# Nanobody swaps against a DUF4232 protein

The target is a DUF4232 domain-containing protein from Micrococcaceae.

Target sequence: MQDQLGGGAAGSVYRTLRLTNTSEQTCTVEGYPGVSFVDAAGAQIGAPAAREDSAVVPLSVDPGSSVSAVLQQTNAQNYGEQCDLAPAAGLRVYPPGATDSIVLPQELPACSADSIVLMHVGPLQPAY

Starting nanobody, numbered sequentially rather than by an antibody scheme: EVQLVESGGGLVQAGGSLRLSCVASGITVADSLMAWYRQPPGNERDWVATIGKGWGLEADSVKGRFTVSRDNAKNTLYLQMNSLEPEDTATYYCWDFRSEIWGQGTLVTVSS

This is the structural model for those sequences.
Amino acid sequence: MQDQLGGGAAGSVYRTLRLTNTSEQTCTVEGYPGVSFVDAAGAQIGAPAAREDSAVVPLSVDPGSSVSAVLQQTNAQNYGEQCDLAPAAGLRVYPPGATDSIVLPQELPACSADSIVLMHVGPLQPAY
Amino acid sequence: EVQLVESGGGLVQAGGSLRLSCVASGITVADSLMAWYRQPPGNERDWVATIGKGWGLEADSVKGRFTVSRDNAKNTLYLQMNSLEPEDTATYYCWDFRSEIWGQGTLVTVSS
Repeated sequence: MQDQLGGGAAGSVYRTLRLTNTSEQTCTVEGYPGVSFVDAAGAQIGAPAAREDSAVVPLSVDPGSSVSAVLQQTNAQNYGEQCDLAPAAGLRVYPPGATDSIVLPQELPACSADSIVLMHVGPLQPAY
Repeated sequence: EVQLVESGGGLVQAGGSLRLSCVASGITVADSLMAWYRQPPGNERDWVATIGKGWGLEADSVKGRFTVSRDNAKNTLYLQMNSLEPEDTATYYCWDFRSEIWGQGTLVTVSS
């Protein structure tokens, strides 16, 4: 993972969230995953990812097949005291229309302040 | 008592494939949030993939080459690894979020 070596925009890292249908049923998804930082107890830290304004299409996803969304993360340390830094244990990802979430372990600082949006997420697209 | 037993590791040439298994007892894999981690020699343990009820999520570092799945009838979690690279050499562990139990690991060695 090359998030700290100056790739992309200054202070930003782009990641692909690859979501695989692990159920036994084909599903249809449309829209954006929900993404937020969580602490070790699973509580949300700060603001969730903002949605990028991009075209949204419905996707049919068979068992074992994947879709993806681009996640842009900015460095919480680029913000002053207003950020109110807090350690995150990971990201919580809600697939569109899902009531269950998935946790991606990721130990990075986040901002407790709701006024600072550290992440932007694109719509789900077909994955290879 | 929760137990997780990984298997399927071994020596494989770059570009090859392996499927790792994690057989669980004491939990129901179908209802569990579980993950695969790996520990390269001399390095810290890195997250690889997480599987929940209807969706799995894979790390960027594996770039769609690895896919997490399960077989509920066998109470087994899988990691399908394709297009293996020498950097994938590591001991692979499964982990259950709720019980916080690790398996003992299975070694994957990828030769160039």

Every structure and binding outcome here comes from computation, with no experimental measurement behind it.

## CDR2 and a CDR3 side chain

Q: Relative to the starting nanobody, would Gly54→Ala be expected to raise or lower binding?

A: Raise it, most likely. This CDR2 residue hydrogen-bonds through its backbone to target Thr22 both before and after, so the swap adds no contact of its own. Alanine may help by restricting the loop's flexibility. The candidate becomes the parent sequence, on which further swaps are made.

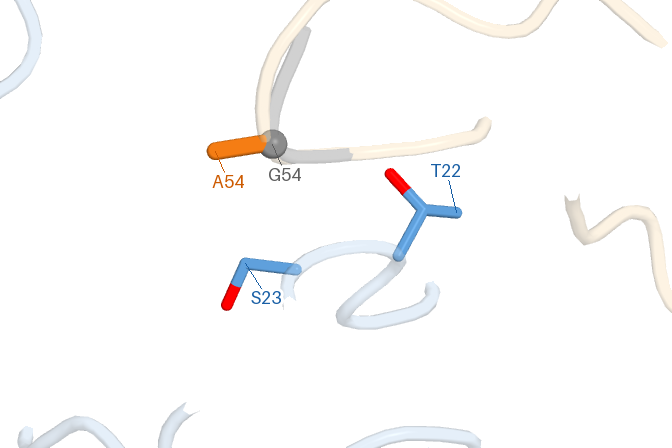
Gly54→Ala near target Thr22 and Ser23, with the old side chain gray, the new one orange and target residues blue. Each close-up shows one of several predicted models, with close polar atoms joined by dashes; some don't hold up in repeat predictions, and the text doesn't count them.

Q: Does Ala54→Gly + Gly56→Ala do anything to binding?

A: Yes, it weakens predicted binding, and the parent stays. The backbone bonds to target Thr22 and Thr20 survive, while binder Leu57 trades target Leu17 and Leu104 for Val93. Since the candidate also undoes the previous swap, Ala56 cannot be singled out.

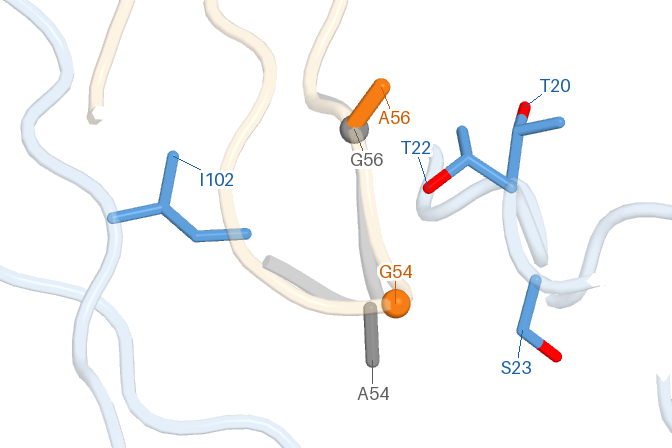
Ala54→Gly + Gly56→Ala near target Thr20, Thr22 and Ile102.

Q: Does Ala54→Ile + Gly56→Val bring stronger binding than the parent sequence?

A: No, predicted binding is far weaker, and the nanobody cannot be placed reliably. These branched side chains may crowd the stretch of CDR2 whose backbone meets target Thr20 and Thr22.

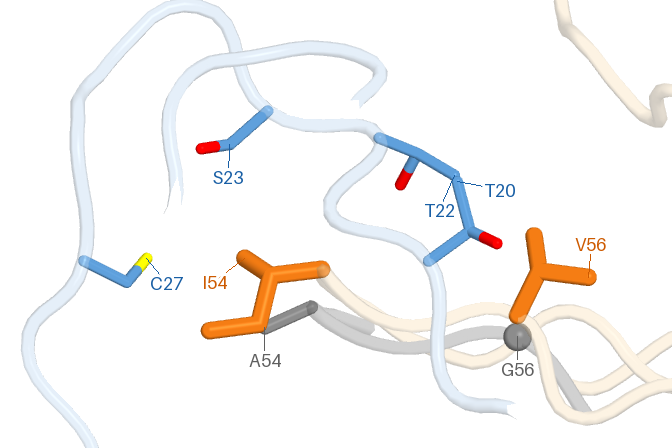
Ala54→Ile + Gly56→Val near target Thr20, Thr22 and Cys27.

Q: Can you tell me whether Glu58→Arg + Phe97→Tyr affects binding?

A: It seems to: modelled binding falls sharply, leaving no dependable structure. In the parent, binder Glu58 hydrogen-bonds to target Thr20 and pairs backbones with target Arg18, while CDR3's Phe97 grazes target Pro105. A positive charge beside Arg18 could be repelled, although the tyrosine may also contribute.

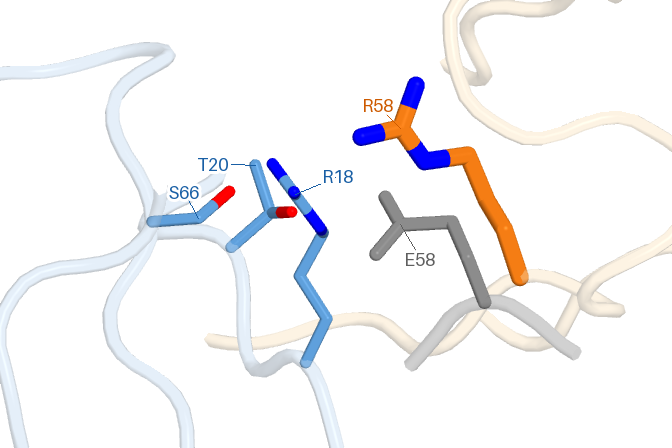
Glu58→Arg near target Arg18, Thr20 and Ser66.

Q: Would Trp55→Phe + Gly56→Thr be expected to raise or lower binding?

A: Lower it greatly, the predictions say, and the binding mode becomes uncertain. The parent's Trp55 fills a largely hydrophobic pocket that includes target Leu19, Cys27, Val29, Val61, Val67 and Pro95. Phenylalanine may underfill it, and threonine may disturb the adjacent backbone pairing.

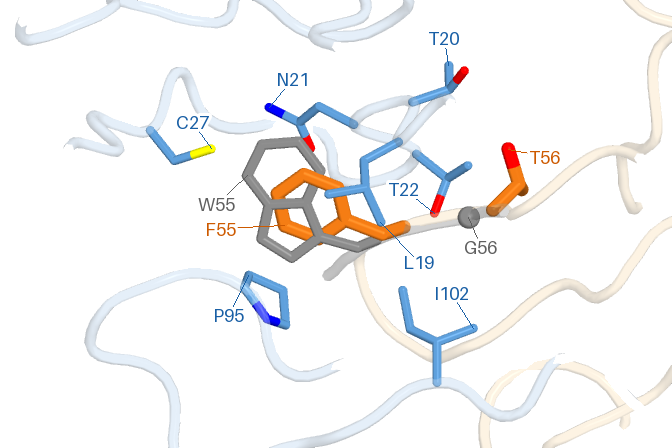
Trp55→Phe + Gly56→Thr near target Leu19, Thr20, Cys27 and Pro95.

Q: Does Ile51→Leu + Glu58→Lys change binding at all?

A: Yes, computed binding is much weaker, with no trustworthy placement. Binder Ile51 had rested against target Thr22, a fit that leucine might alter. Lysine again puts a positive charge near target Arg18, which is consistent with repulsion without isolating it.

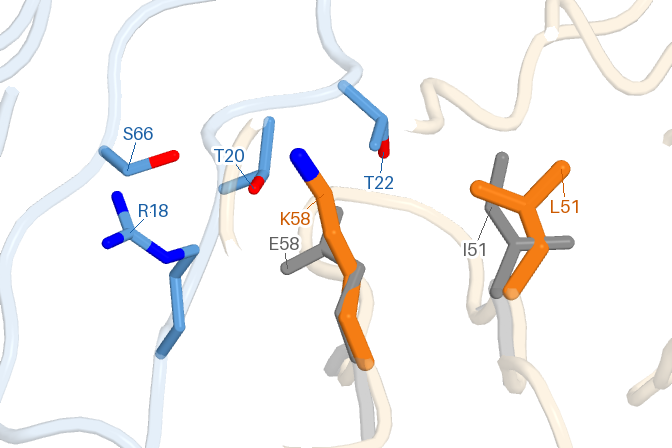
Ile51→Leu + Glu58→Lys near target Arg18, Thr20 and Thr22.

Q: Does Thr50→Val + Lys53→Pro make binding stronger?

A: No, it is predicted to weaken. At the start of CDR2, valine touches target Ile102 and Leu104 but lacks the hydroxyl that bonded to target Val103's backbone. Binder position 53 makes only glancing contact either way. New interactions, including a salt bridge from binder Glu58 to target Arg18, apparently fail to offset the lost bond or proline's constraint on the loop.

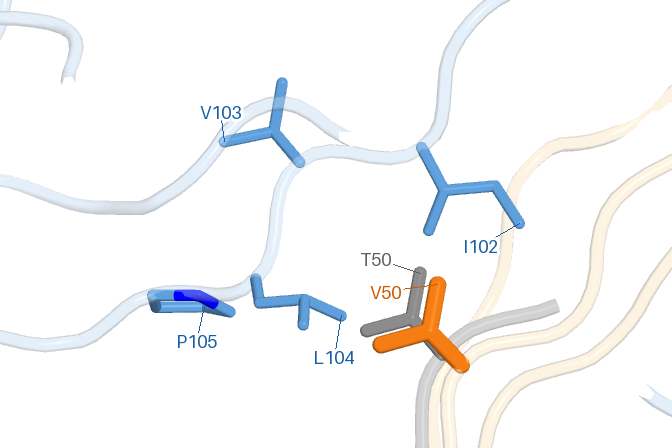
Thr50→Val near target Ile102, Val103 and Leu104.

Q: Should Trp55→Arg + Leu57→Val raise or lower binding?

A: Lower it, and by a wide predicted margin; no reliable complex emerges. Arginine would bring charge into the tryptophan's hydrophobic pocket. The shorter valine might also fail to reach target Leu17, Leu19, Ile102 and Leu104, which binder Leu57 covers.

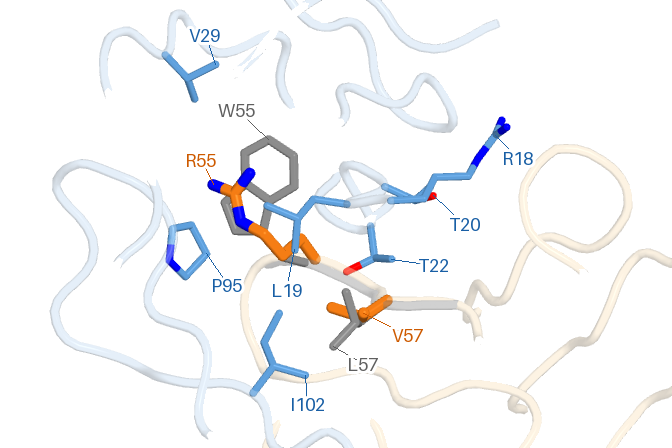
Trp55→Arg + Leu57→Val laid onto the parent's pose, near target Leu19, Val29, Pro95 and Ile102.

Q: Does Leu57→Ile + Glu58→Asp have any effect on binding?

A: Yes, it greatly strengthens predicted binding, and both swaps enter the parent sequence. Binder Ile57 keeps target Leu19, Ile102 and Leu104, exchanging Leu17 for Val93. Binder Asp58 gives up glutamate's hydrogen bonds but lies against target Arg18 and forms a salt bridge with it. The shorter acid may position its charge better, and isoleucine may fit more snugly; their shares cannot be separated.

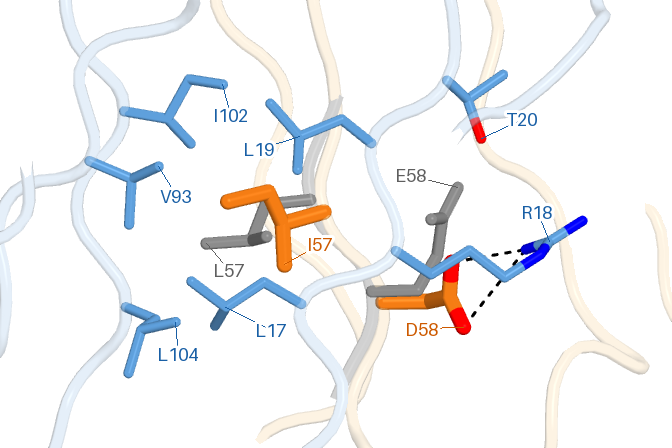
Leu57→Ile + Glu58→Asp near target Arg18, Leu19, Val93 and Leu104.

## Across CDR1, CDR2 and CDR3

Q: Does Phe97→Ile bring stronger binding than the parent sequence?

A: No, modelled binding roughly matches it, so phenylalanine stays. This CDR3 ring only brushes target Val103, and isoleucine makes no lasting contact, suggesting a peripheral position. Binder Thr50 also loses its bond to Val103 without an evident net cost.

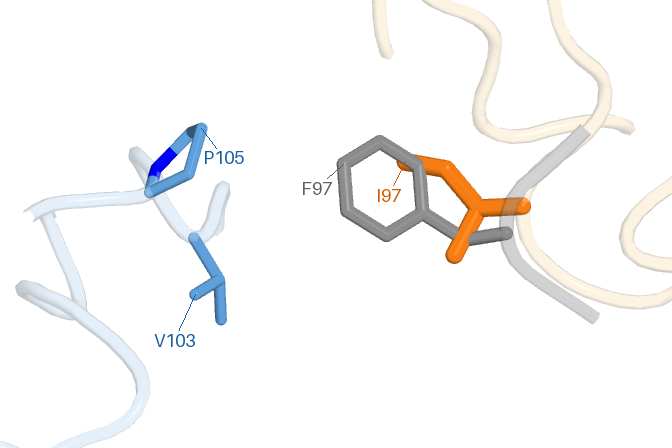
Phe97→Ile near target Val103 and Pro105.

Q: Can you say whether Ala30→Ser + Ala54→Gly affects binding?

A: It doesn't appear to in the predictions, and neither swap is kept. CDR1 position 30 has no persistent target contact, and binder Gly54 retains the backbone bonds to target Thr22. Alanine's earlier advantage may depend on the surrounding sequence, unless serine masks its loss.

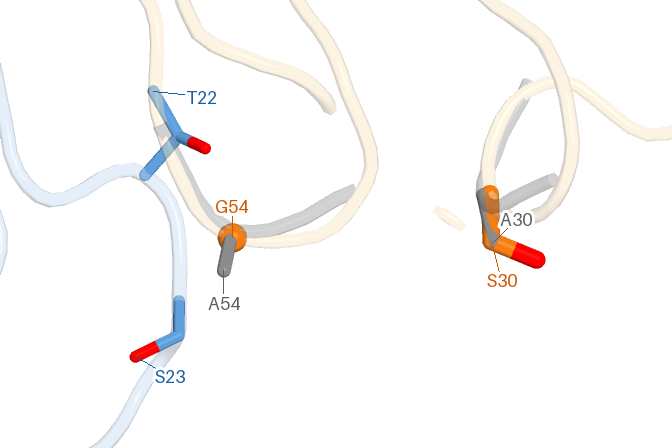
Ala30→Ser + Ala54→Gly, shown with target Thr22 and Ser23.

Q: Would Leu33→Ile + Asp58→Thr be expected to raise or lower binding?

A: A large drop is expected. Binder Thr58 pairs backbones with target Arg18 but cannot make the salt bridge. In CDR1, position 33 leaves target Val103 and merely skims Ser101, while binder Thr50 loses its hydrogen bond. The missing charge pair is a plausible cause, alongside the poorer packing.

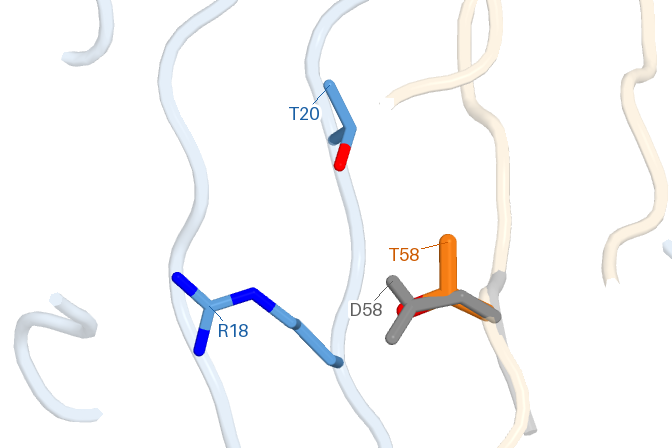
Asp58→Thr near target Arg18 and Thr20.

Q: Does Thr50→Leu do anything to binding?

A: Not really; it is computed to be about neutral, and threonine remains. Leucine gives up the packing and hydrogen bond at target Val103, keeps Ile102 and reaches Leu104. Binder framework residue Trp47 gains a bond to target Pro105's backbone, so gains and losses may cancel.

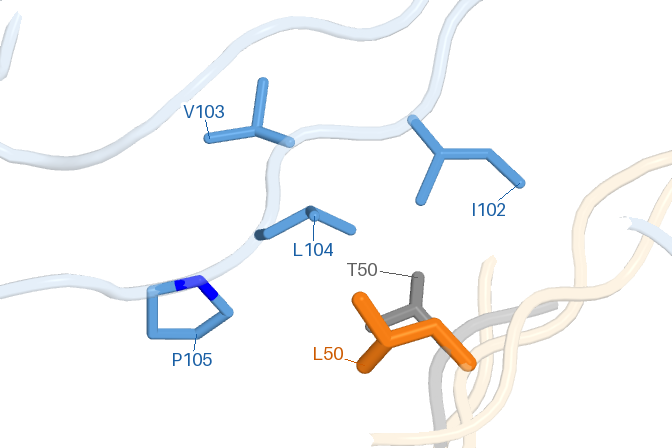
Thr50→Leu near target Ile102, Val103, Leu104 and Pro105.

Q: Does Gly56→Asn + Ile57→Arg produce stronger binding?

A: No, predicted binding drops steeply, and the nanobody's position is unresolved. Binder Ile57 had nestled among target Leu19, Val93, Ile102 and Leu104, a hydrophobic patch probably ill suited to a long, charged arginine. Asparagine's part is unknown.

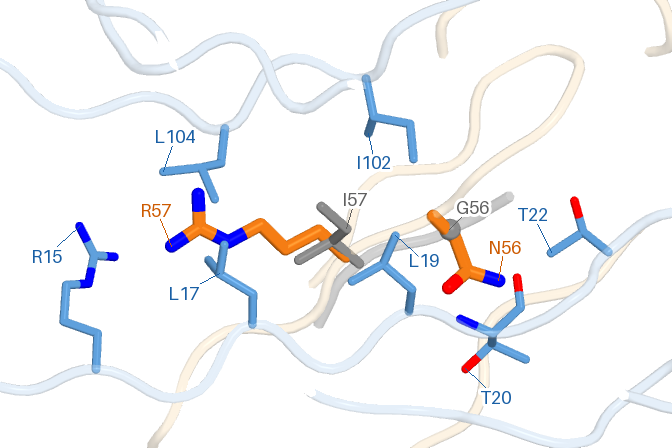
Gly56→Asn + Ile57→Arg laid onto the parent's pose, near target Leu19, Thr20, Ile102 and Leu104.

Q: Is binding affected by Lys53→Ser + Trp55→Met?

A: It seems so: modelled binding is far weaker. Binder Ser53 hydrogen-bonds to target Asp100, where lysine had packed. Binder Met55 still touches target Leu19, Thr20 and Pro95 but loses Asn21, Cys27, Val29, Val61, Val67 and Ile102. A slim chain failing to replace the broad indole ring is the likelier explanation, though the swaps come together.

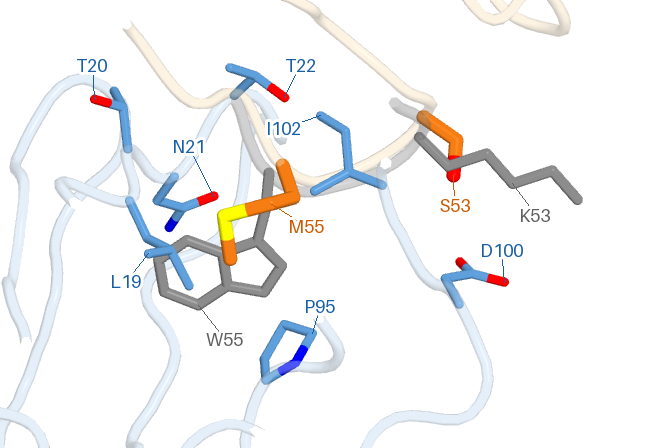
Lys53→Ser + Trp55→Met near target Leu19, Pro95 and Asp100.

Q: Relative to the parent sequence, should Leu33→Met + Gly56→Ser raise or lower binding?

A: Raise it, according to the prediction, and this candidate becomes the parent. Binder Met33 keeps target Val103 and adds Ile102, perhaps because its flexible chain reaches farther. Binder Ser56 preserves the backbone bond to target Thr20, so glycine is not required there. Either swap, or both, could supply the gain.

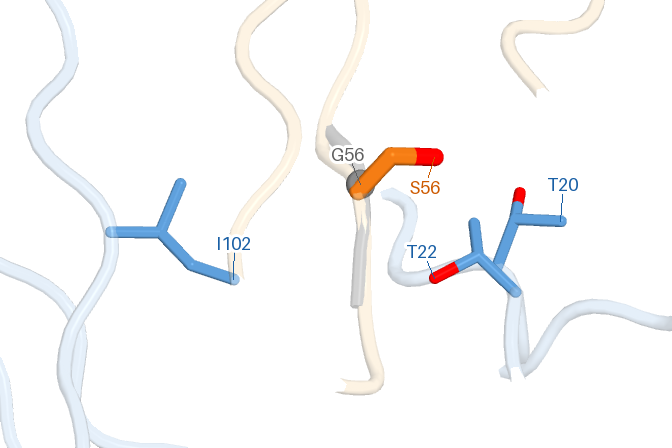
Gly56→Ser near target Thr20, Thr22 and Ile102.

## CDR2 positions 50 and 56

Q: Does Thr50→Leu do anything to binding in this parent?

A: Yes, this time it weakens predicted binding. Leucine again trades the bond to target Val103 for contact with Leu104, but binder Trp47 gains no new bond. Binder Ile51 and Phe97 also lose touch with target Thr22 and Val103, respectively. The swap's cost seems to depend on how its neighbours adjust.

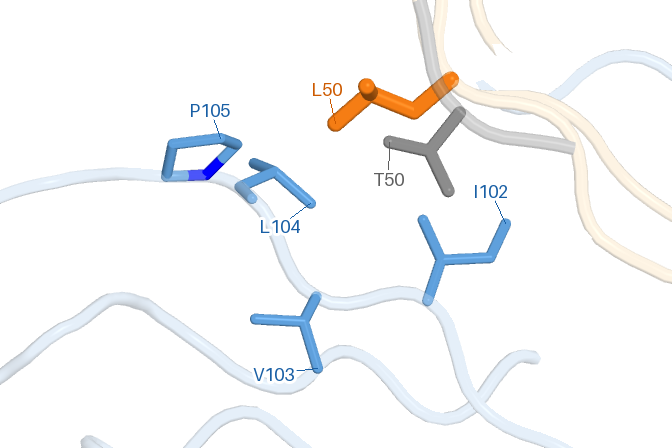
Thr50→Leu near target Ile102, Val103 and Leu104.

Q: Does Ser56→Asp bring about stronger binding?

A: No, computed binding weakens. The backbone bond to target Thr20 persists and aspartate even adds contact with target Thr22, so the contacts do not explain the decline. One possibility is the cost of partly burying a charge that has no partner.

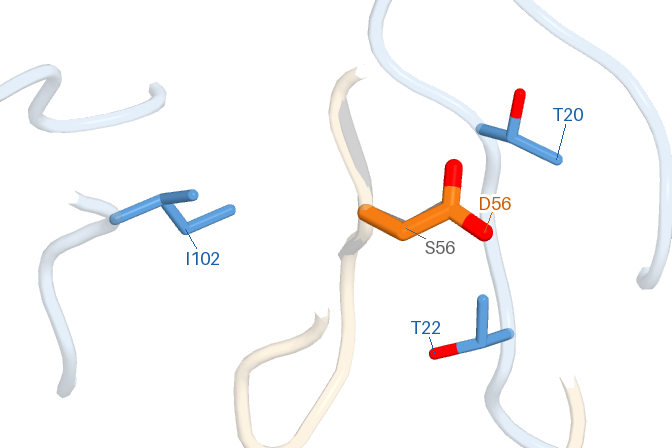
Ser56→Asp near target Thr20, Thr22 and Ile102.

Q: Can you tell me whether Thr50→Ile + Ser56→Glu affects binding?

A: It seems to: predicted binding is much weaker, and the parent stands. Binder Ile50 touches target Leu104 but loses Ile102 and the bond to Val103, while binder Glu56 keeps its backbone bond to target Thr20. Binder Met33 and Lys53 lose target Val103 and Asp100, respectively. Removing the hydroxyl at 50 and adding an acid at 56 may compound each other.

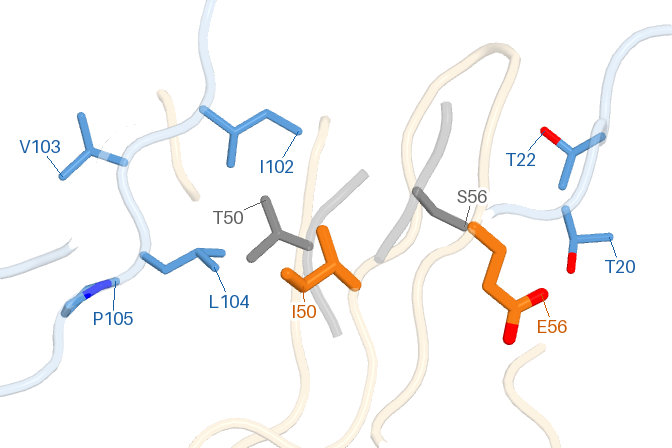
Thr50→Ile + Ser56→Glu near target Thr20, Ile102, Val103 and Leu104.

## The whole interface

The best candidate carries Leu33→Met + Gly54→Ala + Gly56→Ser + Leu57→Ile + Glu58→Asp. It is predicted to bind far better than the starting nanobody, with a confidently modelled interface.

Final sequence: EVQLVESGGGLVQAGGSLRLSCVASGITVADSMMAWYRQPPGNERDWVATIGKAWSIDADSVKGRFTVSRDNAKNTLYLQMNSLEPEDTATYYCWDFRSEIWGQGTLVTVSS

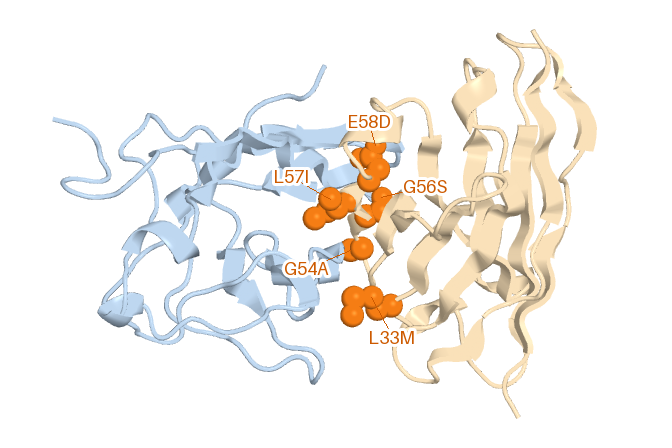
The final complex, with the target pale blue, the binder pale orange and side chains that differ from the start as orange spheres.

The predictions favor an interface carried by CDR2. They prefer tryptophan at binder position 55 for the pocket around target Leu19, Val29 and Pro95. Beside it, the best pairing is hydrophobic Ile57, against target Leu19, Val93, Ile102 and Leu104, with acidic Asp58, facing target Arg18. Small residues, alanine at 54 and serine at 56, suit the binder backbone where it bonds to target Thr22 and Thr20.

Along target Ile102 to Pro105, the favored binder supplies hydrophobic contact from Met33 and Trp47, plus a hydrogen bond from Thr50 whose value depends on context. Binder positions 30 and 97 appear to matter less.

The predictions disfavor candidates that replace Trp55, put arginine at 57, remove or reverse the charge at 58, place branched side chains at 54 or 56, or put an acid at 56. Most of these warnings come from paired swaps, so they are firmer for the combinations than for any single residue.